# Nanobody edits at the interface with Endonuclease III

Target, Endonuclease III: MPIEIDEVIERLKEEYTDKKTAVMEVSENKDPFMVLISCILSLRTKDEVTAQAAKRLFELAKTPREMLDLDLEEIERAIYPVGFYRKKASQIKEISRELIERYNSKVPDELDELLKLKGVGRKTANIVITIGYGKPGIAVDTHVHRISNRLGLVKTKSPEETELALREILPDKYWIILNDLLVMHGQTICTPISPKCSICPITAYCERVGVDRWR

Starting nanobody, numbered sequentially along the chain: QVQLQESGGGLVQAGGSLRLSCAASGTILSLYIVGWYRQAPGKEREFVATIYWNGGTYYADSVKGRFTISRDNAKNTVYLQMNSLKPEDTAVYYCAVLGLYSFGGRLRVLYWGQGTQVTVSS

Predicted complex (target, then binder):
Amino acid sequence: MPIEIDEVIERLKEEYTDKKTAVMEVSENKDPFMVLISCILSLRTKDEVTAQAAKRLFELAKTPREMLDLDLEEIERAIYPVGFYRKKASQIKEISRELIERYNSKVPDELDELLKLKGVGRKTANIVITIGYGKPGIAVDTHVHRISNRLGLVKTKSPEETELALREILPDKYWIILNDLLVMHGQTICTPISPKCSICPITAYCERVGVDRWR
Amino acid sequence: QVQLQESGGGLVQAGGSLRLSCAASGTILSLYIVGWYRQAPGKEREFVATIYWNGGTYYADSVKGRFTISRDNAKNTVYLQMNSLKPEDTAVYYCAVLGLYSFGGRLRVLYWGQGTQVTVSS
Repeated sequence: MPIEIDEVIERLKEEYTDKKTAVMEVSENKDPFMVLISCILSLRTKDEVTAQAAKRLFELAKTPREMLDLDLEEIERAIYPVGFYRKKASQIKEISRELIERYNSKVPDELDELLKLKGVGRKTANIVITIGYGKPGIAVDTHVHRISNRLGLVKTKSPEETELALREILPDKYWIILNDLLVMHGQTICTPISPKCSICPITAYCERVGVDRWR
Repeated sequence: QVQLQESGGGLVQAGGSLRLSCAASGTILSLYIVGWYRQAPGKEREFVATIYWNGGTYYADSVKGRFTISRDNAKNTVYLQMNSLKPEDTAVYYCAVLGLYSFGGRLRVLYWGQGTQVTVSS
């Protein structure tokens, strides 16, 4: 039986009202290329480090041509100390080459084409689709994956399987908002270890799959 | 395909009022936090007001008491009532649908409107 997703969403919305800090500071990053590069920089890296690195890098290059024209060492210095910065610099330069050679210097707006870019996974591709192009997408991270399974909404072994399963069962109007709510839920209540089920606003809809201990 | 269309801008005398509208297609505004931002020539885009899906509102200090954000869910539209306008309110005003999922920063705008010009003359 599918869970009552409308009720789950409404209860999560009530819980996660008033995230004032998040809405007051906005970065204008609508260019799909800059979104793609920023997402790559953010992987396994703290948000503030990523923001500063992206700012330094985009002061040097904002297009695939400009990025490709930078020396590898220039990119590395600009993004340090982003996690895996040498590998990411090489990846960014190669992606810039691929965009020029195969995509007329434009970031593809189709998921399957984005996945062909070096080291671009489904999470990054979905972020480009949603933030860069304003299309529906689901950027499943570990929070969305964990909670979707705990709820019994899906039965999957990886974030990629979870994305595919959610695309199949959810109306696309819920894809972005559920993702956002589950990330916030996973950071605050439905944490990886010892989730706070006693105060969970959606506990009535939750099968607690794989949850042996809670507080 | 999501589109946000602002309207209601124009030229107004200082002390006057304008009501901006942001009508959406391709998305449902009541699912999201919606905000107004503005950008004066040569300046960075700045926060003006937000409305949460539960009706909660927040305002920049520079507009508190003068501006009111509101929403009509039946029309899928958000409004910004701007009263006691000042020349320093002159800017292009943008509607924004806000996501809570962040990368590289705290907040990501999911969709921007095209903007509407507000000009307040002395």

All structures and outcomes came from comparing computed predictions, not from measurements.

## CDR3 and the CDR2 face

The first mutant carried R106K in CDR3, where the arginine had only grazed target A22 and E25. Swapped into the starting parent, the edit left predicted binding about the same. K106 formed a salt bridge with target E25, but binder W53, N54 and L100 lost contacts, which may have offset the gain. The edit was not kept.

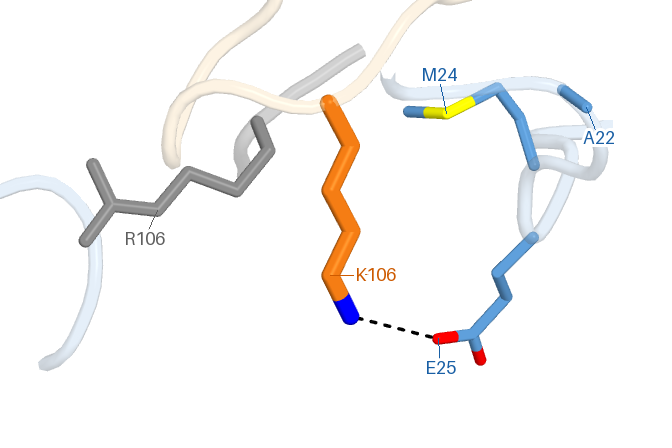
R106K beside target A22, M24 and E25, with the old side chain gray, the new one orange and target residues blue. Here and below, any dashes link polar atoms that lie close in one sampled model; some don't hold up in repeat predictions, and the text doesn't count them.

The next mutant combined Y52R and Y58F in CDR2 with L110E in CDR3. Y52 had rested on target T17 and hydrogen-bonded to the K19 backbone, Y58 had lain against target K20 and M24, and L110 had contacted target K30 and I176. Together the edits made predicted binding weaker and were dropped. No reliable complex emerged, although a carboxylate beside the nonpolar target I176 was one plausible cost.

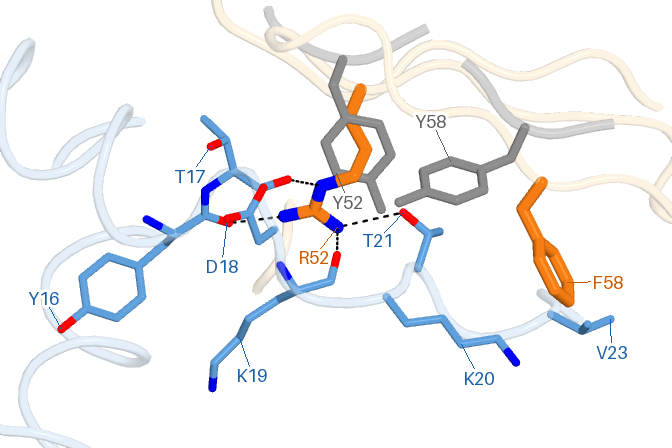
Y52R and Y58F near target T17, K19, K20 and T21.

Y52H was paired with the CDR3 edits L107N and V109P, replacing the same tyrosine and two side chains that had touched target V23 and V26, respectively. For predicted binding, the combination was detrimental, and the parent stood. The binder could not be placed with confidence; lost nonpolar contact or a proline-constrained loop may have contributed.

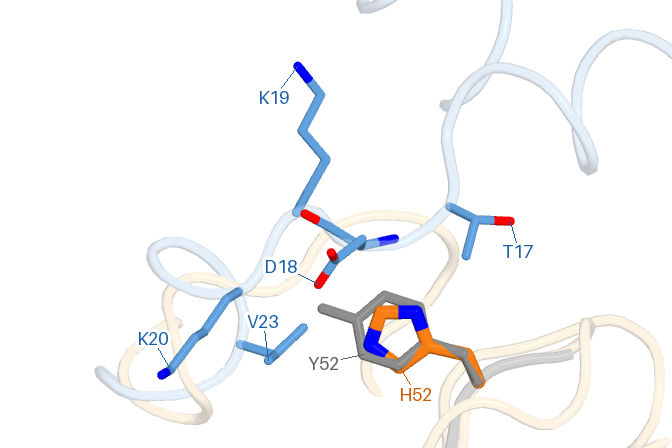
Y52H, laid onto the parent's pose, near target T17, K19 and V23.

## CDR1 and the length of CDR3

I33T changed a CDR1 residue that had no consistent target contact. The model expected binding to fall, so the isoleucine stayed. The mutant's pose was uncertain, and contacts did not explain the loss.

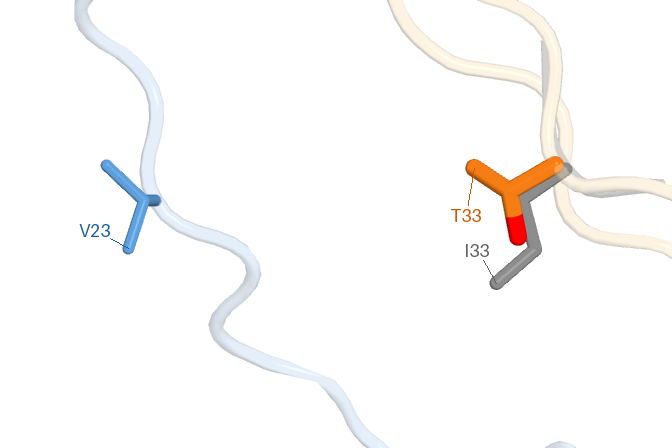
I33T shown with target V23.

Another mutant joined S30L in CDR1 to Y101W and G105H in CDR3. The S30 backbone had hydrogen-bonded to target K13, Y101 had leaned on target V183, and G105 had brushed target D47. Its affinity was estimated to be lower than the parent's, and it was set aside. All three edits added bulk, but without a dependable pose none could be singled out.

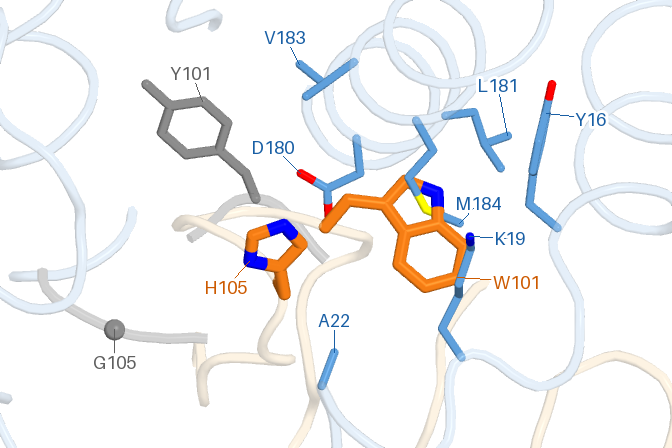
G105H and Y101W, laid onto the parent's pose, near target Y16, D180, V183 and M184.

R108F replaced a CDR3 arginine that had lain against target I131. Relative to the parent, the edit was predicted to favor complex formation greatly, and this mutant became the parent. F108 still met target I131, probably a better partner for an uncharged side chain. The pose also shifted: binder L31 gained contact with target K173 and I177, and binder W53 with I177. In exchange, binder Y32 left I177, and W53 lost its hydrogen bond to the target K13 backbone.

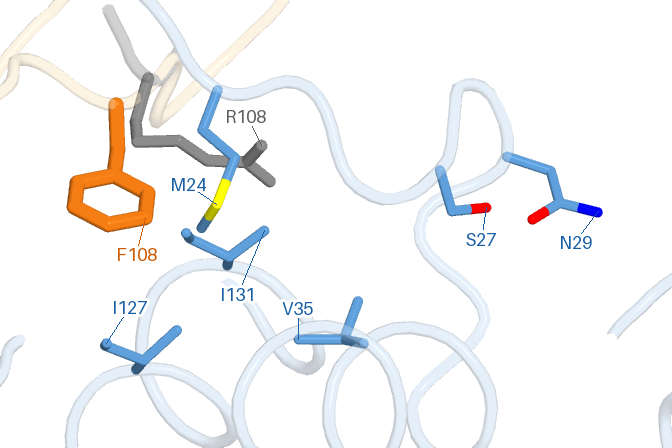
R108F among target S27, V35, I127 and I131.

Y32S in CDR1 was then combined with L107R and F108M. Y32 had lightly touched target I176, L107 had skimmed target T21, A22 and M24, and F108 had rested on target I131. Introduced into the parent, these edits impaired modelled binding and were not retained. The binder took a different pose, with R107 forming salt bridges to target E25 and E28, M108 lying on target D180, L181 and M184, and S32 making no lasting contact. The new contacts apparently did not make up for the arrangement they replaced.

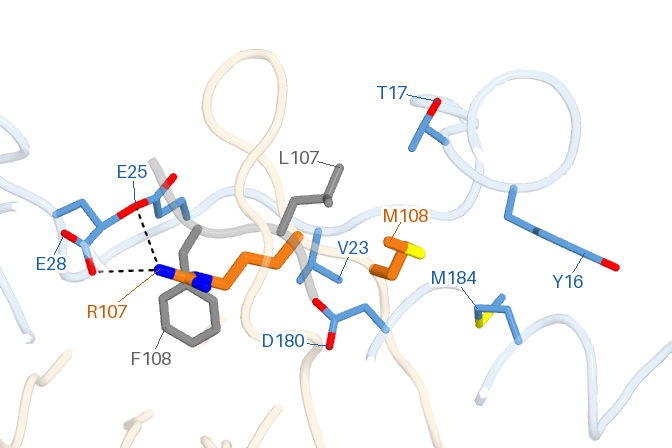
L107R and F108M with target V23, E25, E28, D180 and M184.

## Contacts around target K13, K173 and D180

S30R, N54D and Y58F altered the serine whose backbone had bonded to target K13, a CDR2 asparagine that had pressed against that lysine, and a tyrosine just within reach of target K20. They made predicted binding much weaker and were discarded. No trustworthy pose was obtained, but repulsion between R30 and target K13 was a possible cause.

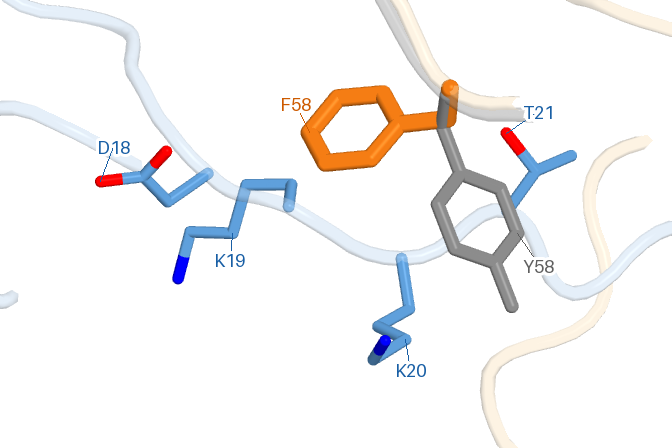
Y58F, laid onto the parent's pose, beside target D18, K19, K20 and T21.

L31P replaced the CDR1 leucine that had nestled against target K173, Y174 and I177. For predicted binding, it was strongly detrimental, and the leucine was retained. The complex was poorly defined; proline probably both reduced this nonpolar contact and restricted the loop's backbone.

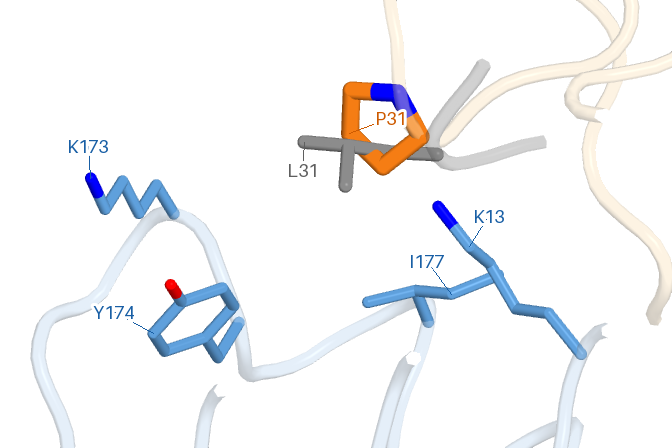
L31P near target K13, K173, Y174 and I177.

L100K changed a CDR3 leucine that had touched target I176 while its backbone hydrogen-bonded to target D180. The model expected binding to fall sharply, and the parent remained. No convincing pose was found. Despite the nearby aspartate, a charge was probably poorly tolerated against the target's isoleucine.

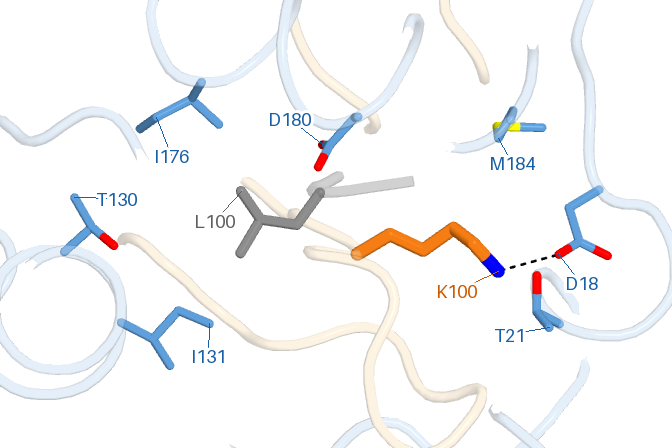
L100K among target T130, I131, I176, D180 and M184.

Y32W, Y58M and S102D came together. Y32 and Y58 had made only glancing contact with target I176 and K20, whereas S102 in CDR3 had hydrogen-bonded to target N179 and D180 and touched V183. The mutant's affinity was estimated to be far below the parent's, and it was dropped. W32 and M58 sat more closely against target I176 and K20, but D102 lost the hydrogen bonds and only grazed target K123 and V183. Repulsion from target D180 may have displaced it.

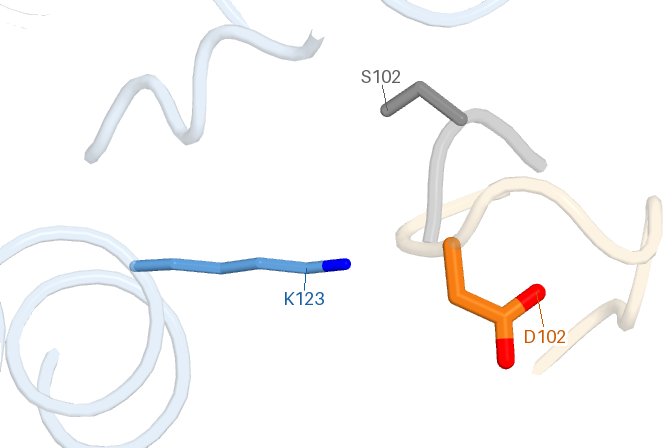
S102D near target K123, with the parent laid onto the mutant's pose.

S30R was next tested alone, at the position whose backbone had bonded to target K13. Relative to the parent, it was predicted to disfavor complex formation heavily and was not kept. Although the pose was unresolved, the result fitted repulsion between two positive side chains. This edit could by itself have accounted for the earlier loss alongside N54D and Y58F.

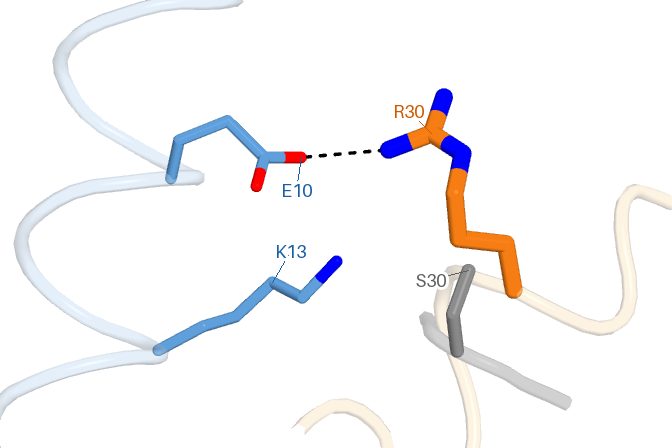
S30R beside target E10 and K13.

L31I accompanied the CDR3 edits L98W and G104A. L31 had contacted target K173, Y174 and I177, while neither L98 nor G104 had engaged the target consistently. Swapped into the parent, the set severely impaired computed binding and was rejected. With no reliable pose, a poorer fit of the branched isoleucine could not be distinguished from a change in CDR3 shape.

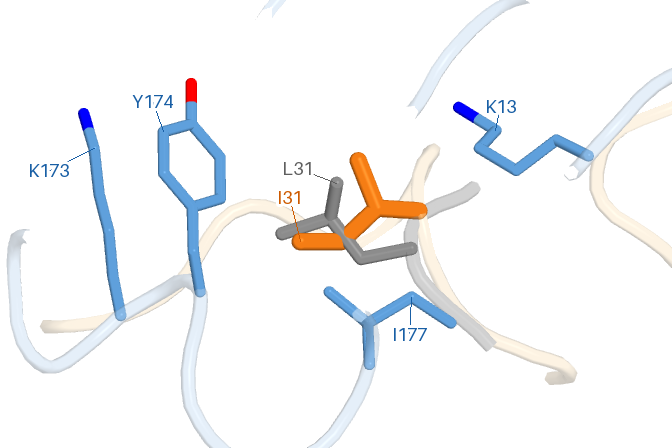
L31I near target K13, K173, Y174 and I177.

## The CDR2 aromatics and neighboring loops

Y52F, L98Y and S102T replaced a tyrosine that had hydrogen-bonded to target T21, the unengaged leucine, and the serine bonded to target N179 and D180. They made predicted binding far weaker, leaving the parent in place. In a shifted pose, F52 met target T17 and A22 and Y98 met target V26, but T102 merely brushed target D47, and binder L31 left target K173. The lost hydrogen bonds may have outweighed the added nonpolar contact.

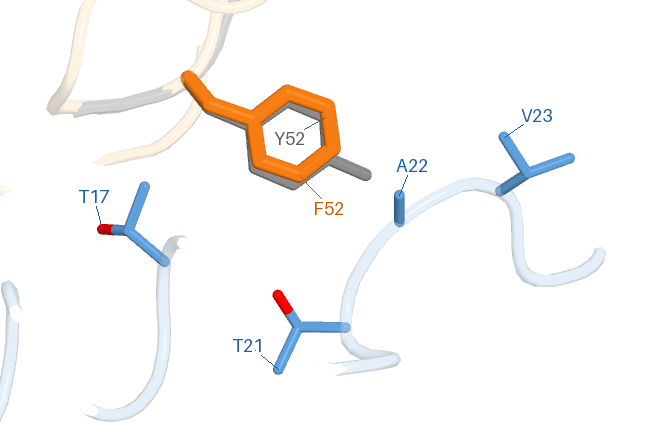
Y52F near target T17, T21, A22 and V23, with the parent laid onto the mutant's pose.

S30E, Y52W and G99V spanned all three CDRs. S30 and Y52 had hydrogen-bonded to target K13 and T21, respectively, and G99 had scarcely reached target I176 and D180. For predicted binding, the combination was beneficial, and it became the parent. E30 formed a salt bridge with target K13 despite the nearby target E10. W52 lay on target T17 and V23, V99 met target I176, and binder L110 gained contact with target T130. Charge pairing fitted the opposite result for S30R, although no edit's share was isolated.

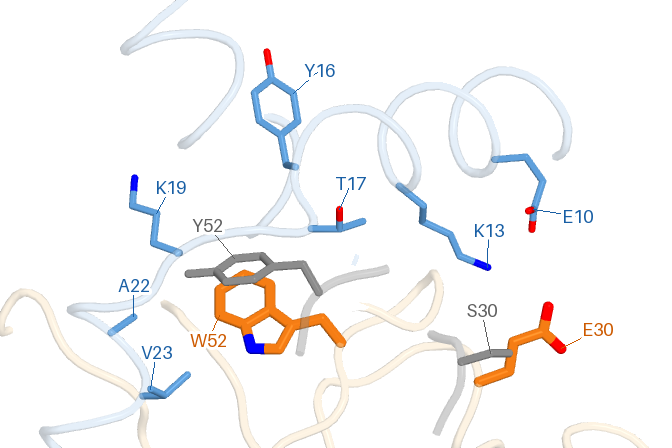
Y52W and S30E with target E10, K13, T17 and V23.

W52Y and W53F in CDR2 were combined with F108Q. W52 had touched target T17 and V23; W53 had spanned target K13, I177, D180, L181 and M184; and F108 had contacted target S27 and I131. The model expected binding to rise, and the edits were kept. Y52 now met target Y16 and M24, F53 sat among target K13, Y16, I177 and L181, and Q108 stayed on target I131. Elsewhere, binder R106 gained a salt bridge with target E48, Y32 replaced L31 against target I177, and V99 left target I176. The smaller rings may have let the loops settle differently, but the edits were not tested separately.

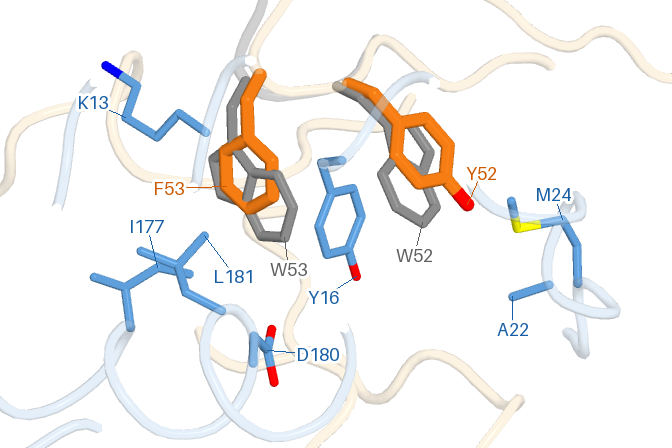
W53F and W52Y among target K13, Y16, M24, I177 and L181.

## The interface as a whole

This last mutant was the best design, with predicted binding far better than at the start. Its net edits were S30E, W53F, G99V and R108Q.

Final nanobody: QVQLQESGGGLVQAGGSLRLSCAASGTILELYIVGWYRQAPGKEREFVATIYFNGGTYYADSVKGRFTISRDNAKNTVYLQMNSLKPEDTAVYYCAVLVLYSFGGRLQVLYWGQGTQVTVSS

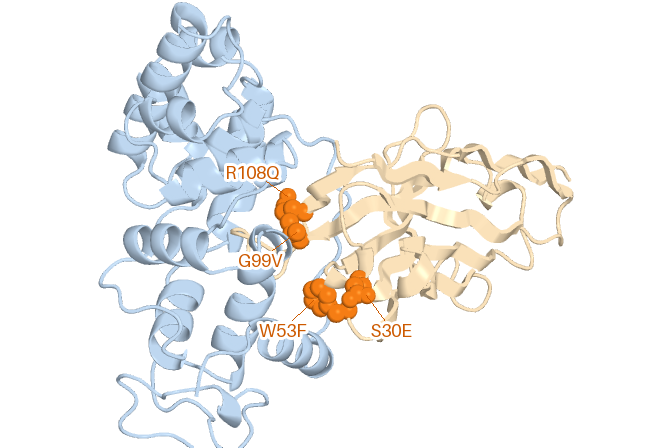
The final complex, with the target pale blue, the binder pale orange and side chains that differ from the start as orange spheres.

The predictions favored nonpolar and aromatic side chains along target K173 to L181, supplied by binder L31, Y32, F53, L100 and L110, with Y52 against target Y16 and M24. Binder Y101 made broad contact with target I127, T130, I131 and I176, and the backbones of L100 and Y101 hydrogen-bonded to target D180. At binder position 108, the better designs placed an uncharged phenylalanine or glutamine against target I131. Complementary charges completed the modelled interface, with binder E30 facing target K13 and binder R106 facing target E25 and E48.

The predictions argued most clearly against arginine at binder position 30, proline at 31 and lysine at 100, and less strongly against threonine at 33. They also favored keeping S102, although it was only ever changed alongside other edits. New salt bridges or closer packing did not by themselves ensure better predicted binding.